# Fitting a nanobody to the strands of a TonB family protein

A binding site made largely of β-strands poses a mixed chemical problem. Aromatic and aliphatic side chains lie beside charged groups and exposed backbone, so a binder has to cover the oily surface without leaving polar atoms buried and unpaired. The target here is a TonB family protein from Sphingomonas, possibly a single domain of it, and the binder is a nanobody (VHH) of 118 residues.

Target sequence: MNPSIPSEVRKRGISGTAYLVCRVQRNKHLRNCSVLKETPAGSGFGAAALAASPKFRIYPPEVDGKPSDLAWVIVPIEYHFQE

Starting nanobody: QVQLVQSGGGLVQAGGSLRLSCAASVRGKIVAVLGWYRQAPGKQRELVADINLDGGAVYADSGKGRFTISRDNAKNTVYLQMNRLKPEDTAVYYCHAVLWDGPLEEAWGQGTQVTVSS

The predicted pose of the binder on its target:
């Protein structure tokens, strides 16, 4: 299940992806996020994704058959240039 | 292949301190999260603390204010400084890693005994 991403998160006429790792909570909020990777490197998409992460909502995955605050998820955020 | 090598632990009197270490030996994977869990006899394994790549740490209430987690990203090594230890801290402590190379993977250390005597 992909997070909802605001469409206005576009930068400098390039496209790319940021990958975050976050702890997902039972209320679908994310906490303790950090940037794993951004493409292109040096694009700033990682920092943009981190700044936006308080707005993301993700259904928690099951850990041992139960939703858990201990669950970590990878959150890919795609940035698309439309000009 | 992933290998988590733990060190530290042992027997300590109440009020004492211990420092646990765990080095993640990985190839081609990002060590996204490192952490410590513990399991006392007859209880379920519980989180003690974990720490992400940016140094953001989360602590369970049981050790809050007494335990400090830190990591050295160059060595993929995590540390747990445990101060003012209590007999209820007696448990097997497990290193835990969350790894990424496309899929998300988890790995566990073999555990180390911490025994706190009164």
């Amino acid at each position: 299940m992909n997070p909802s991403i605001p469409s206005e998160v576009r930068k400098r006429g390039i496209s790319g992806t940021a990958y975050l790792v976050c702890r997902v909570q039972r209320n679908k909020h994310l906490r303790n996020c950090s940037v794993l990777k951004e493409t292109p490197a040096g694009s700033g998409f990682g920092a943009a994704a981190l700044a936006a992460s308080p707005k993301f909502r993700i259904y928690p995955p099951e850990v041992d058959g139960k939703p858990s605050d201990l669950a970590w998820v990878i959150v890919p955020i795609e940035y698309h240039f439309q000009e | 292949q992933v290998q988590l090598v733990q060190s530290g632990g042992g027997l300590v009197q109440a009020g004492g301190s211990l420092r646990l270490s765990c080095a993640a030996s990985v190839r081609g994977k990002i060590v996204a999260v490192l952490g410590w869990y513990r399991q006392a006899p007859g209880k379920q394994r519980e989180l003690v603390a974990d720490i992400n790549l940016d140094g953001g740490a989360v602590y369970a209430d049981s050790g809050k204010g007494r335990f400090t987690i830190s990591r050295d990203n160059a060595k993929n090594t995590v540390y747990l400084q445990m101060n003012r230890l209590k007999p209820e801290d007696t448990a097997v402590y497990y290193c835990h890693a969350v790894l990424w190379d496309g899929p998300l993977e988890e790995a566990w250390g073999q555990g180390t005994q911490v025994t706190v005597s009164s």

All structures and effects on binding described here are computed estimates, and none has been measured. Residues are numbered sequentially along each chain, without an antibody numbering scheme. Target residues are always marked as such; all others belong to the nanobody, whose binding loops are CDR1, CDR2 and CDR3. Each candidate is built from the running best and compared with it, and its mutations carry forward only if it ranks higher.

## The three loops across the strands

What does A32L+G56Q do to the starting design? A32 in CDR1 rests against target V21, while G56 in CDR2 makes a backbone hydrogen bond to target N32.

Result: The candidate ranks lower. L32 still meets target V21, and Q56 hydrogen-bonds to target N32, but I30 loses target L36 and W100 loses target Y19. The added bulk may shift neighboring residues, though either mutation could be responsible.

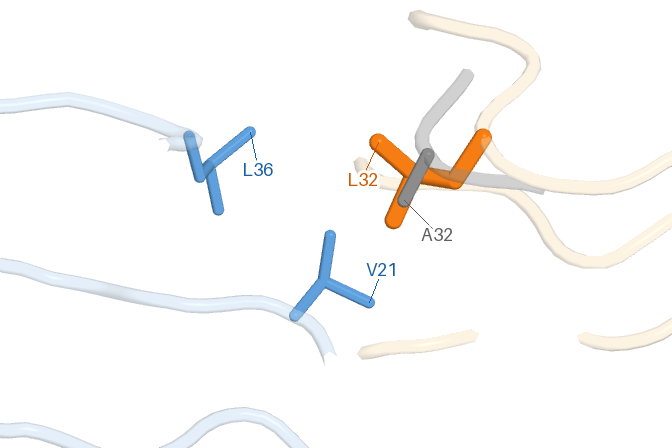
A32L is shown beside target V21 and L36, with the old side chain in gray, the new one in orange and target residues in blue. Dashes in these pictures mark polar contacts in a single prediction; the discussion ignores those that don't recur across predictions.

How does W100L fare? The tryptophan in CDR3 lies against target Y19, L36, K37 and I74.

Result: It ranks far lower, and the nanobody can no longer be placed reliably on the target. Leucine is hydrophobic too, but probably cannot span a patch that the broad, flat indole ring covers.

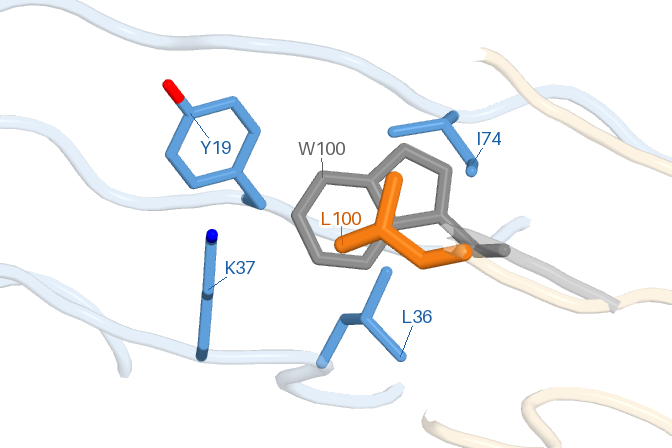
W100L is shown with target Y19, L36, K37 and I74.

What follows from D54M, which replaces a charged CDR2 side chain lying against target S34?

Result: The ranking is essentially unchanged, so D54 stays. M54 touches target S34 and reaches target L50, and L104 picks up target W72. The negative charge seems dispensable, while the added contacts bring no clear predicted benefit.

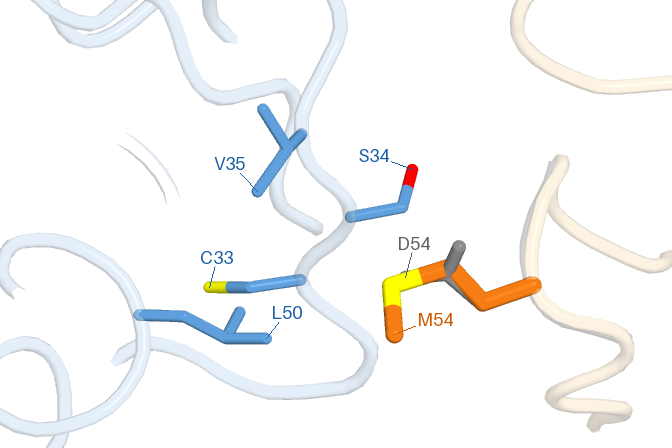
D54M is shown with target C33, S34, V35 and L50.

What happens with A32H+N52R+D54N? A32 touches target V21. In CDR2, N52 hydrogen-bonds to both the backbone and the side chain of target N32, and N52 and D54 both meet target S34.

Result: This candidate ranks far lower, with no dependable bound arrangement to inspect. A long arginine may be unable to reproduce the short-range bonds of N52, or histidine may crowd position 32. The three effects cannot be separated.

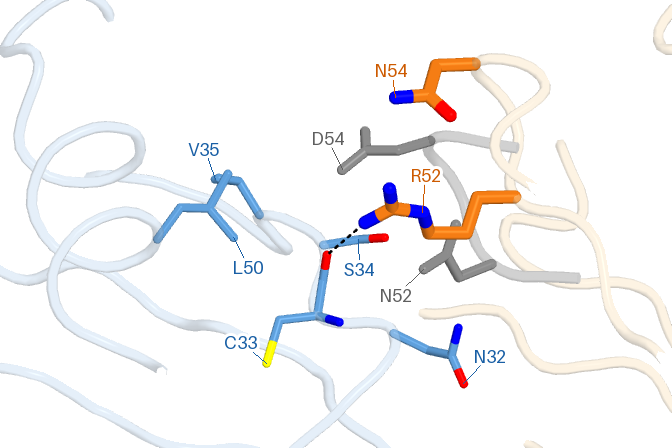
N52R and D54N are shown near target N32, S34 and L50.

Where does G28N+A57T+V98A land? G28 in CDR1 has no consistent partner, A57 in CDR2 only grazes target N32, and V98 in CDR3 leans on target W72.

Result: It ranks lower than the starting design. N28 and T57 remain as peripheral as the residues they replace. A98 hardly reaches target W72, although L104 now touches that ring. Shortening residue 98 is the most visible explanation, but it is not tested alone.

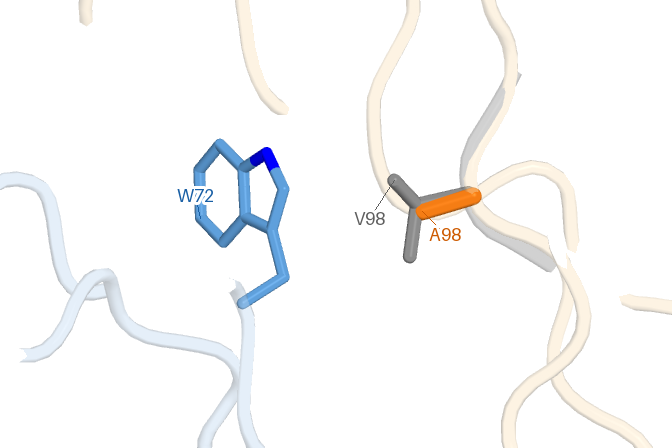
V98A is shown beside target W72.

## CDR2 along target residues 32 to 36, and the flanking loops

What is the effect of I30L+N52T+D54G? I30 in CDR1 touches target L36, N52 hydrogen-bonds to target N32, and both N52 and D54 sit against target S34.

Result: The candidate ranks higher and becomes the running best. L30 keeps the contact with target L36. T52 gives up the asparagine's hydrogen bonds and nestles against target N32, S34 and W72, while the backbone of G54 bonds to target S34. Elsewhere, A32 gains target L36, V33 gains target V21, and L104 gains target W72. Smaller CDR2 side chains may let the surfaces settle closer, but the credit belongs to the group.

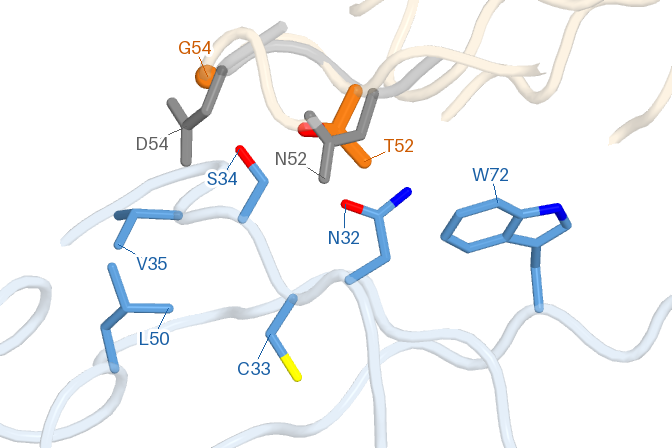
N52T and D54G are shown near target N32, S34 and W72.

What does G56V change? The glycine has no side chain and holds target N32 through a backbone hydrogen bond.

Result: Valine ranks higher and is carried forward. In place of that bond, V56 presses against target N32 and S34. T52 leaves target N32, touches target V21 and hydrogen-bonds to target S34, and L53 reaches target L36. V33 loses target V21, and L104 loses target W72. The branched side chain plausibly fills a gap and seats CDR2 more snugly.

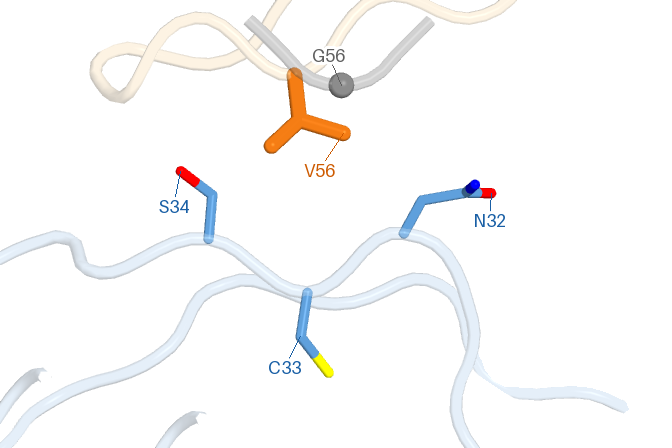
G56V is shown with target N32, C33 and S34.

How does T52N+V98L compare? T52 touches target V21, S34 and W72, with a hydrogen bond to the serine, and V98 rests on target W72.

Result: The two designs rank about level, so neither mutation is kept. N52 bonds to target S34 and the backbone of target N32, and L98 stays on target W72. However, G54 and V56 both lose their hold on target S34. Gains and losses may cancel, or both mutations may be nearly neutral here.

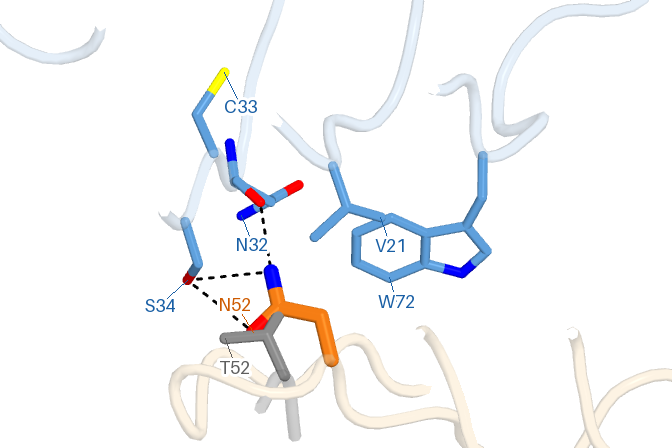
T52N is shown near target V21, N32, S34 and W72.

What comes of D50M+G54Q+L104P? D50 in CDR2 forms a salt bridge with target R23 and touches target W72. G54 bonds through its backbone to target S34, and L104 in CDR3 contacts target I74.

Result: The combination ranks far lower and yields no trustworthy model of the complex. Methionine removes a polar partner, glutamine restricts a flexible backbone, and proline can distort a loop. Any of these could contribute.

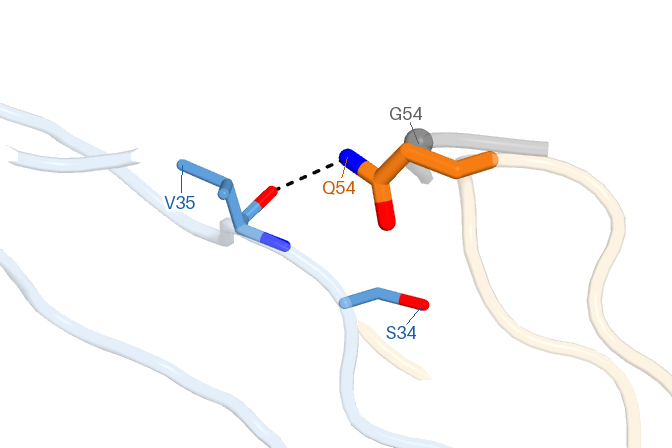
G54Q is shown with target S34 and V35.

What does an aromatic ring do in L53F, where the CDR2 leucine lies against target L36?

Result: Phenylalanine ranks lower. It touches the same target residue and finds no new partner. The contacts do not explain the drop, though a rigid ring may fit this spot less comfortably.

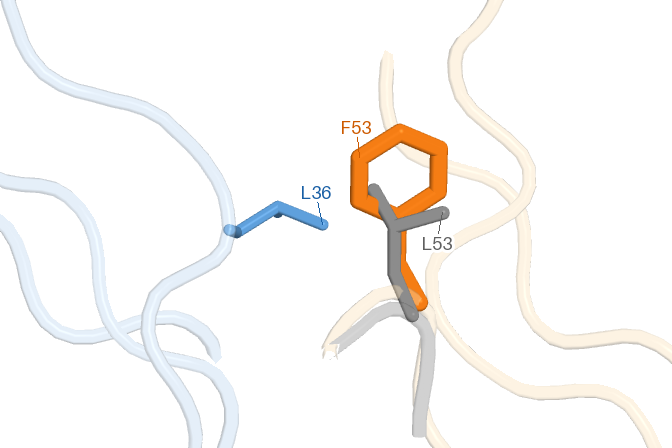
L53F is shown beside target L36.

How does the design respond to A32E+W100Y? A32 now touches target L36, and W100 covers target Y19, L36 and I74.

Result: It ranks far lower, and its position on the target is uncertain. Glutamate brings a charge next to a hydrophobic surface, and tyrosine offers a smaller, more polar ring system. The outcome agrees with W100L, but A32E could also account for it.

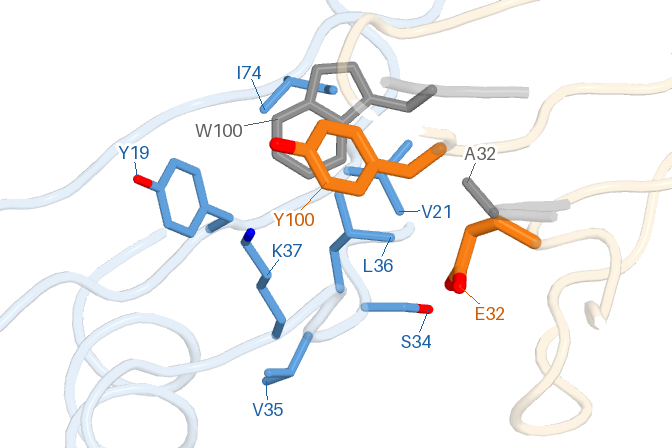
W100Y and A32E are shown near target Y19, V21, L36 and I74.

## The CDR2 turn beside target S34 and V35

What happens with G54M+A57T? G54 makes its backbone hydrogen bond to target S34, whereas A57 has no lasting contact with the target.

Result: The pair ranks higher, and both mutations enter the running best. M54 only brushes target S34 and V35, and T57 finds no steady partner. The contacts leave this gain unexplained.

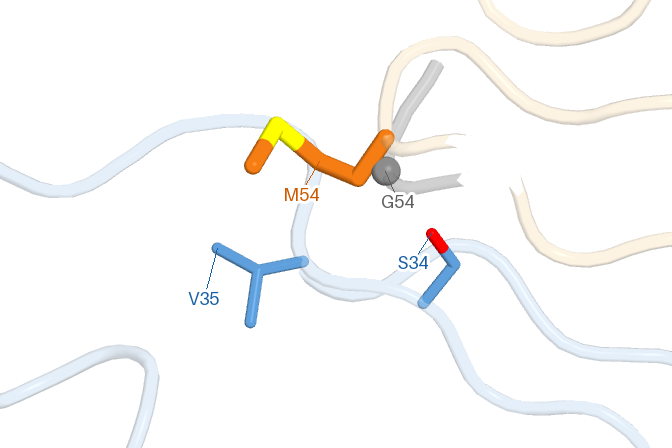
G54M is shown with target S34 and V35.

What if M54G restores the glycine while T57 stays? The methionine it replaces just skims target S34 and V35.

Result: The rank hardly moves, and M54 remains. G54 makes similarly faint contact with the same residues. This suggests that A57T supplies much of the preceding gain, perhaps by influencing loop shape, since threonine favors an extended backbone.

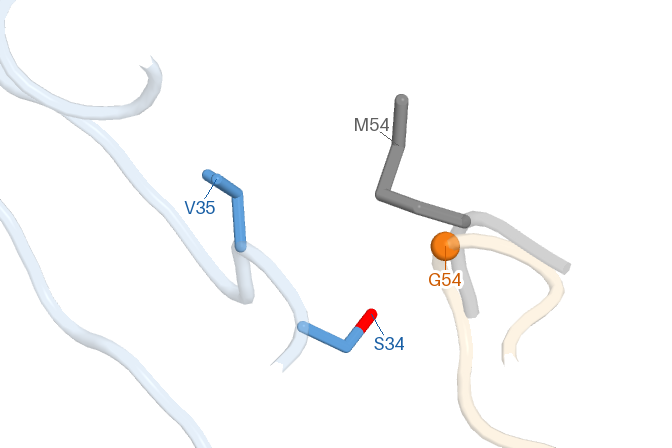
M54G is shown with target S34 and V35.

What do the two charges of M54R+V56D bring? M54 lightly touches target S34 and V35, and V56 sits against target N32 and S34.

Result: The candidate ranks about even with the running best and is set aside. R54 lies against target V35, and D56 hydrogen-bonds to target S34. D50, which by now hydrogen-bonds to target W72, trades that bond for the salt bridge with target R23. T52 loses target V21 and W72, which V33 and L104 respectively pick up. A polar contact at position 56 can apparently stand in for packing, at least alongside R54.

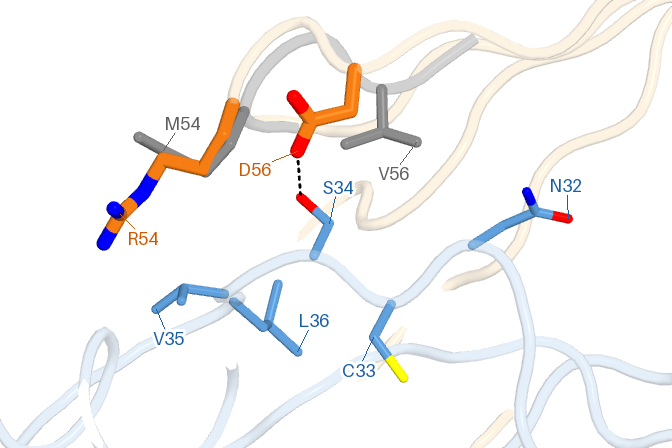
V56D and M54R are shown near target N32, S34 and V35.

## Around target W72 and N32

How does V98L fare on its own? The valine rests against the ring of target W72.

Result: Leucine ranks higher and joins the running best. Its partner is still target W72, so the longer side chain probably covers the ring better. The earlier tie for T52N+V98L may reflect a cost of T52N, although positions 54 and 57 also differ between the two comparisons.

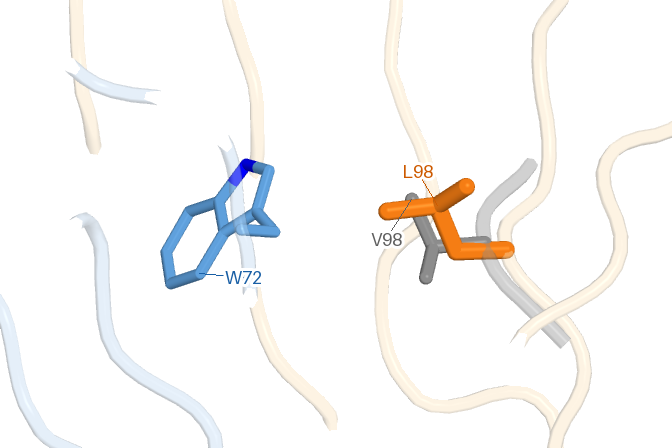
V98L is shown beside target W72.

What does V56G do in this setting? V56 lies against target N32 and S34, and glycine is the starting residue.

Result: The reversion ranks far lower. G56 makes no stable contact and does not recover its original hydrogen bond. T52 loses target V21, and V58 loses target R23 and W72, while D50 regains the salt bridge with target R23. Together with G56V, this suggests that a side chain at position 56 helps seat a whole stretch of CDR2, and that the salt bridge cannot make up for its absence.

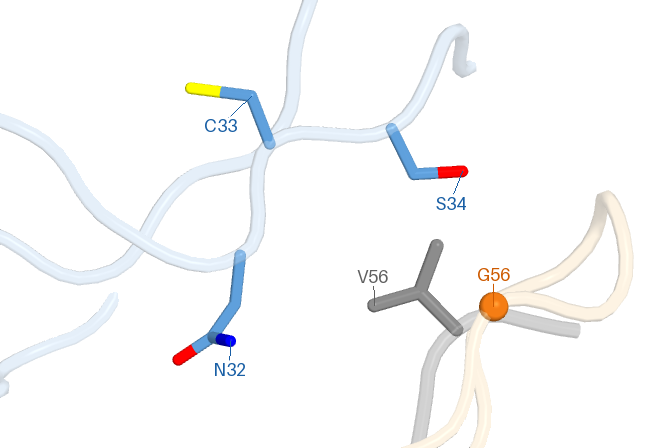
V56G is shown with target N32, C33 and S34.

Where does V33I+M54D place the design? V33 in CDR1 touches target W72, and M54 now rests on target V35.

Result: It ranks lower. I33 contacts target V21 as well as target W72, and D54 hydrogen-bonds to target S34, but L104 loses target V73. Aspartate and methionine tie at position 54 in the starting design, so crowding by isoleucine is a reasonable suspect, though it is not isolated here.

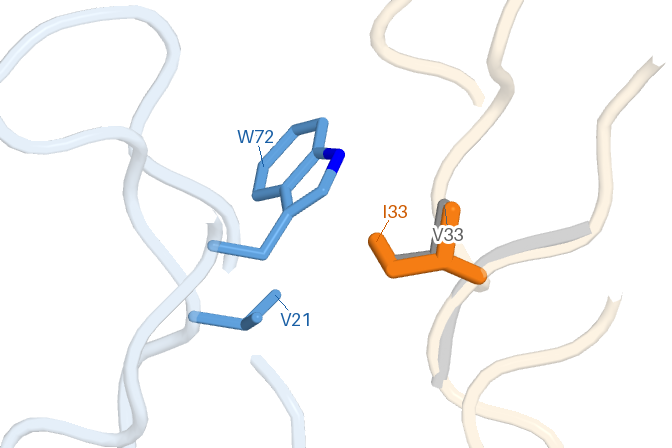
V33I is shown with target V21 and W72.

What follows from L98Y, which puts an aromatic ring where leucine meets target W72?

Result: Tyrosine ranks about the same, and leucine is retained. Y98 also lies against target W72, while L104 loses target V73. The position seems to accept either kind of large side chain, with no clear extra reward for a ring.

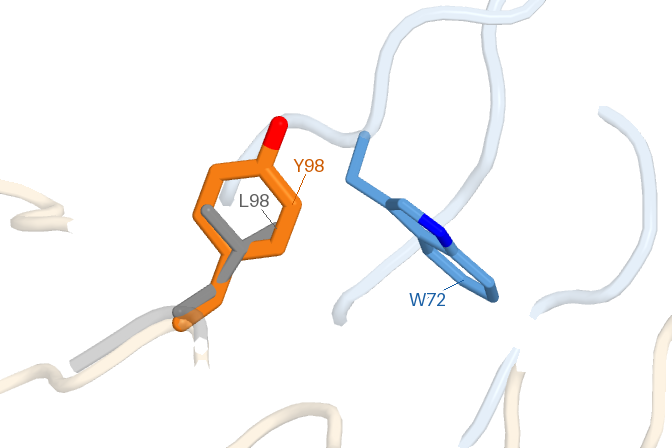
L98Y is shown beside target W72.

## The whole interface

The best design overall is the candidate made by V98L alone, which carries I30L+N52T+D54M+G56V+A57T+V98L relative to the start. It ranks far higher than the starting nanobody, and its interface is predicted with confidence.

Final nanobody: QVQLVQSGGGLVQAGGSLRLSCAASVRGKLVAVLGWYRQAPGKQRELVADITLMGVTVYADSGKGRFTISRDNAKNTVYLQMNRLKPEDTAVYYCHALLWDGPLEEAWGQGTQVTVSS

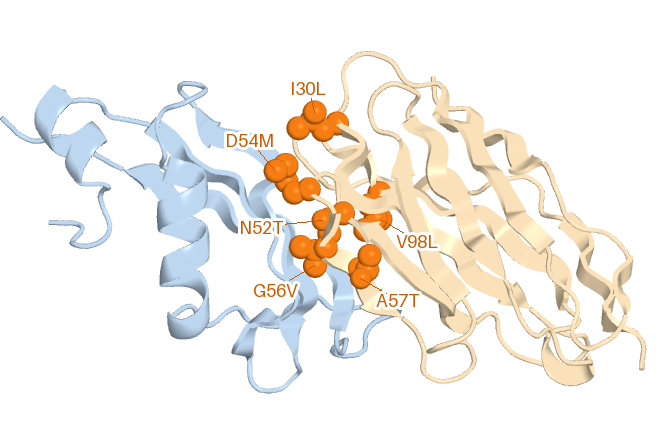
The final complex is shown with the target in pale blue, the nanobody in pale orange and the side chains that differ from the start as orange spheres.

The predictions favor hydrophobic cover for two neighboring patches. On one, W100 spans target Y19, L36, K37 and I74, with L30, A32 and L53 gathered around target L36 and L104 against target V73 and I74. On the other, V33, T52, V58 and L98 surround target W72, and D50 supplies a hydrogen bond to it. Position 98 prefers more bulk than valine, with leucine and tyrosine about equal.

Along target N32 and S34, the favored arrangement has a compact threonine at position 52, hydrogen-bonded to the serine, and a side chain at 56 that reaches the target. Valine serves there, as does aspartate when paired with R54. Position 54 tolerates varied chemistry, and T57 appears to help without steady contact.

The predictions argue against leucine in place of W100, glycine at 56 and phenylalanine at 53. Larger residues at 32 or 33, alanine at 98, arginine at 52, methionine at 50 and proline at 104 also call for caution, although they appear only in combinations that rank lower. Overall, the modelled interface seems to reward a close fit across all three loops more consistently than an extra hydrogen bond or salt bridge.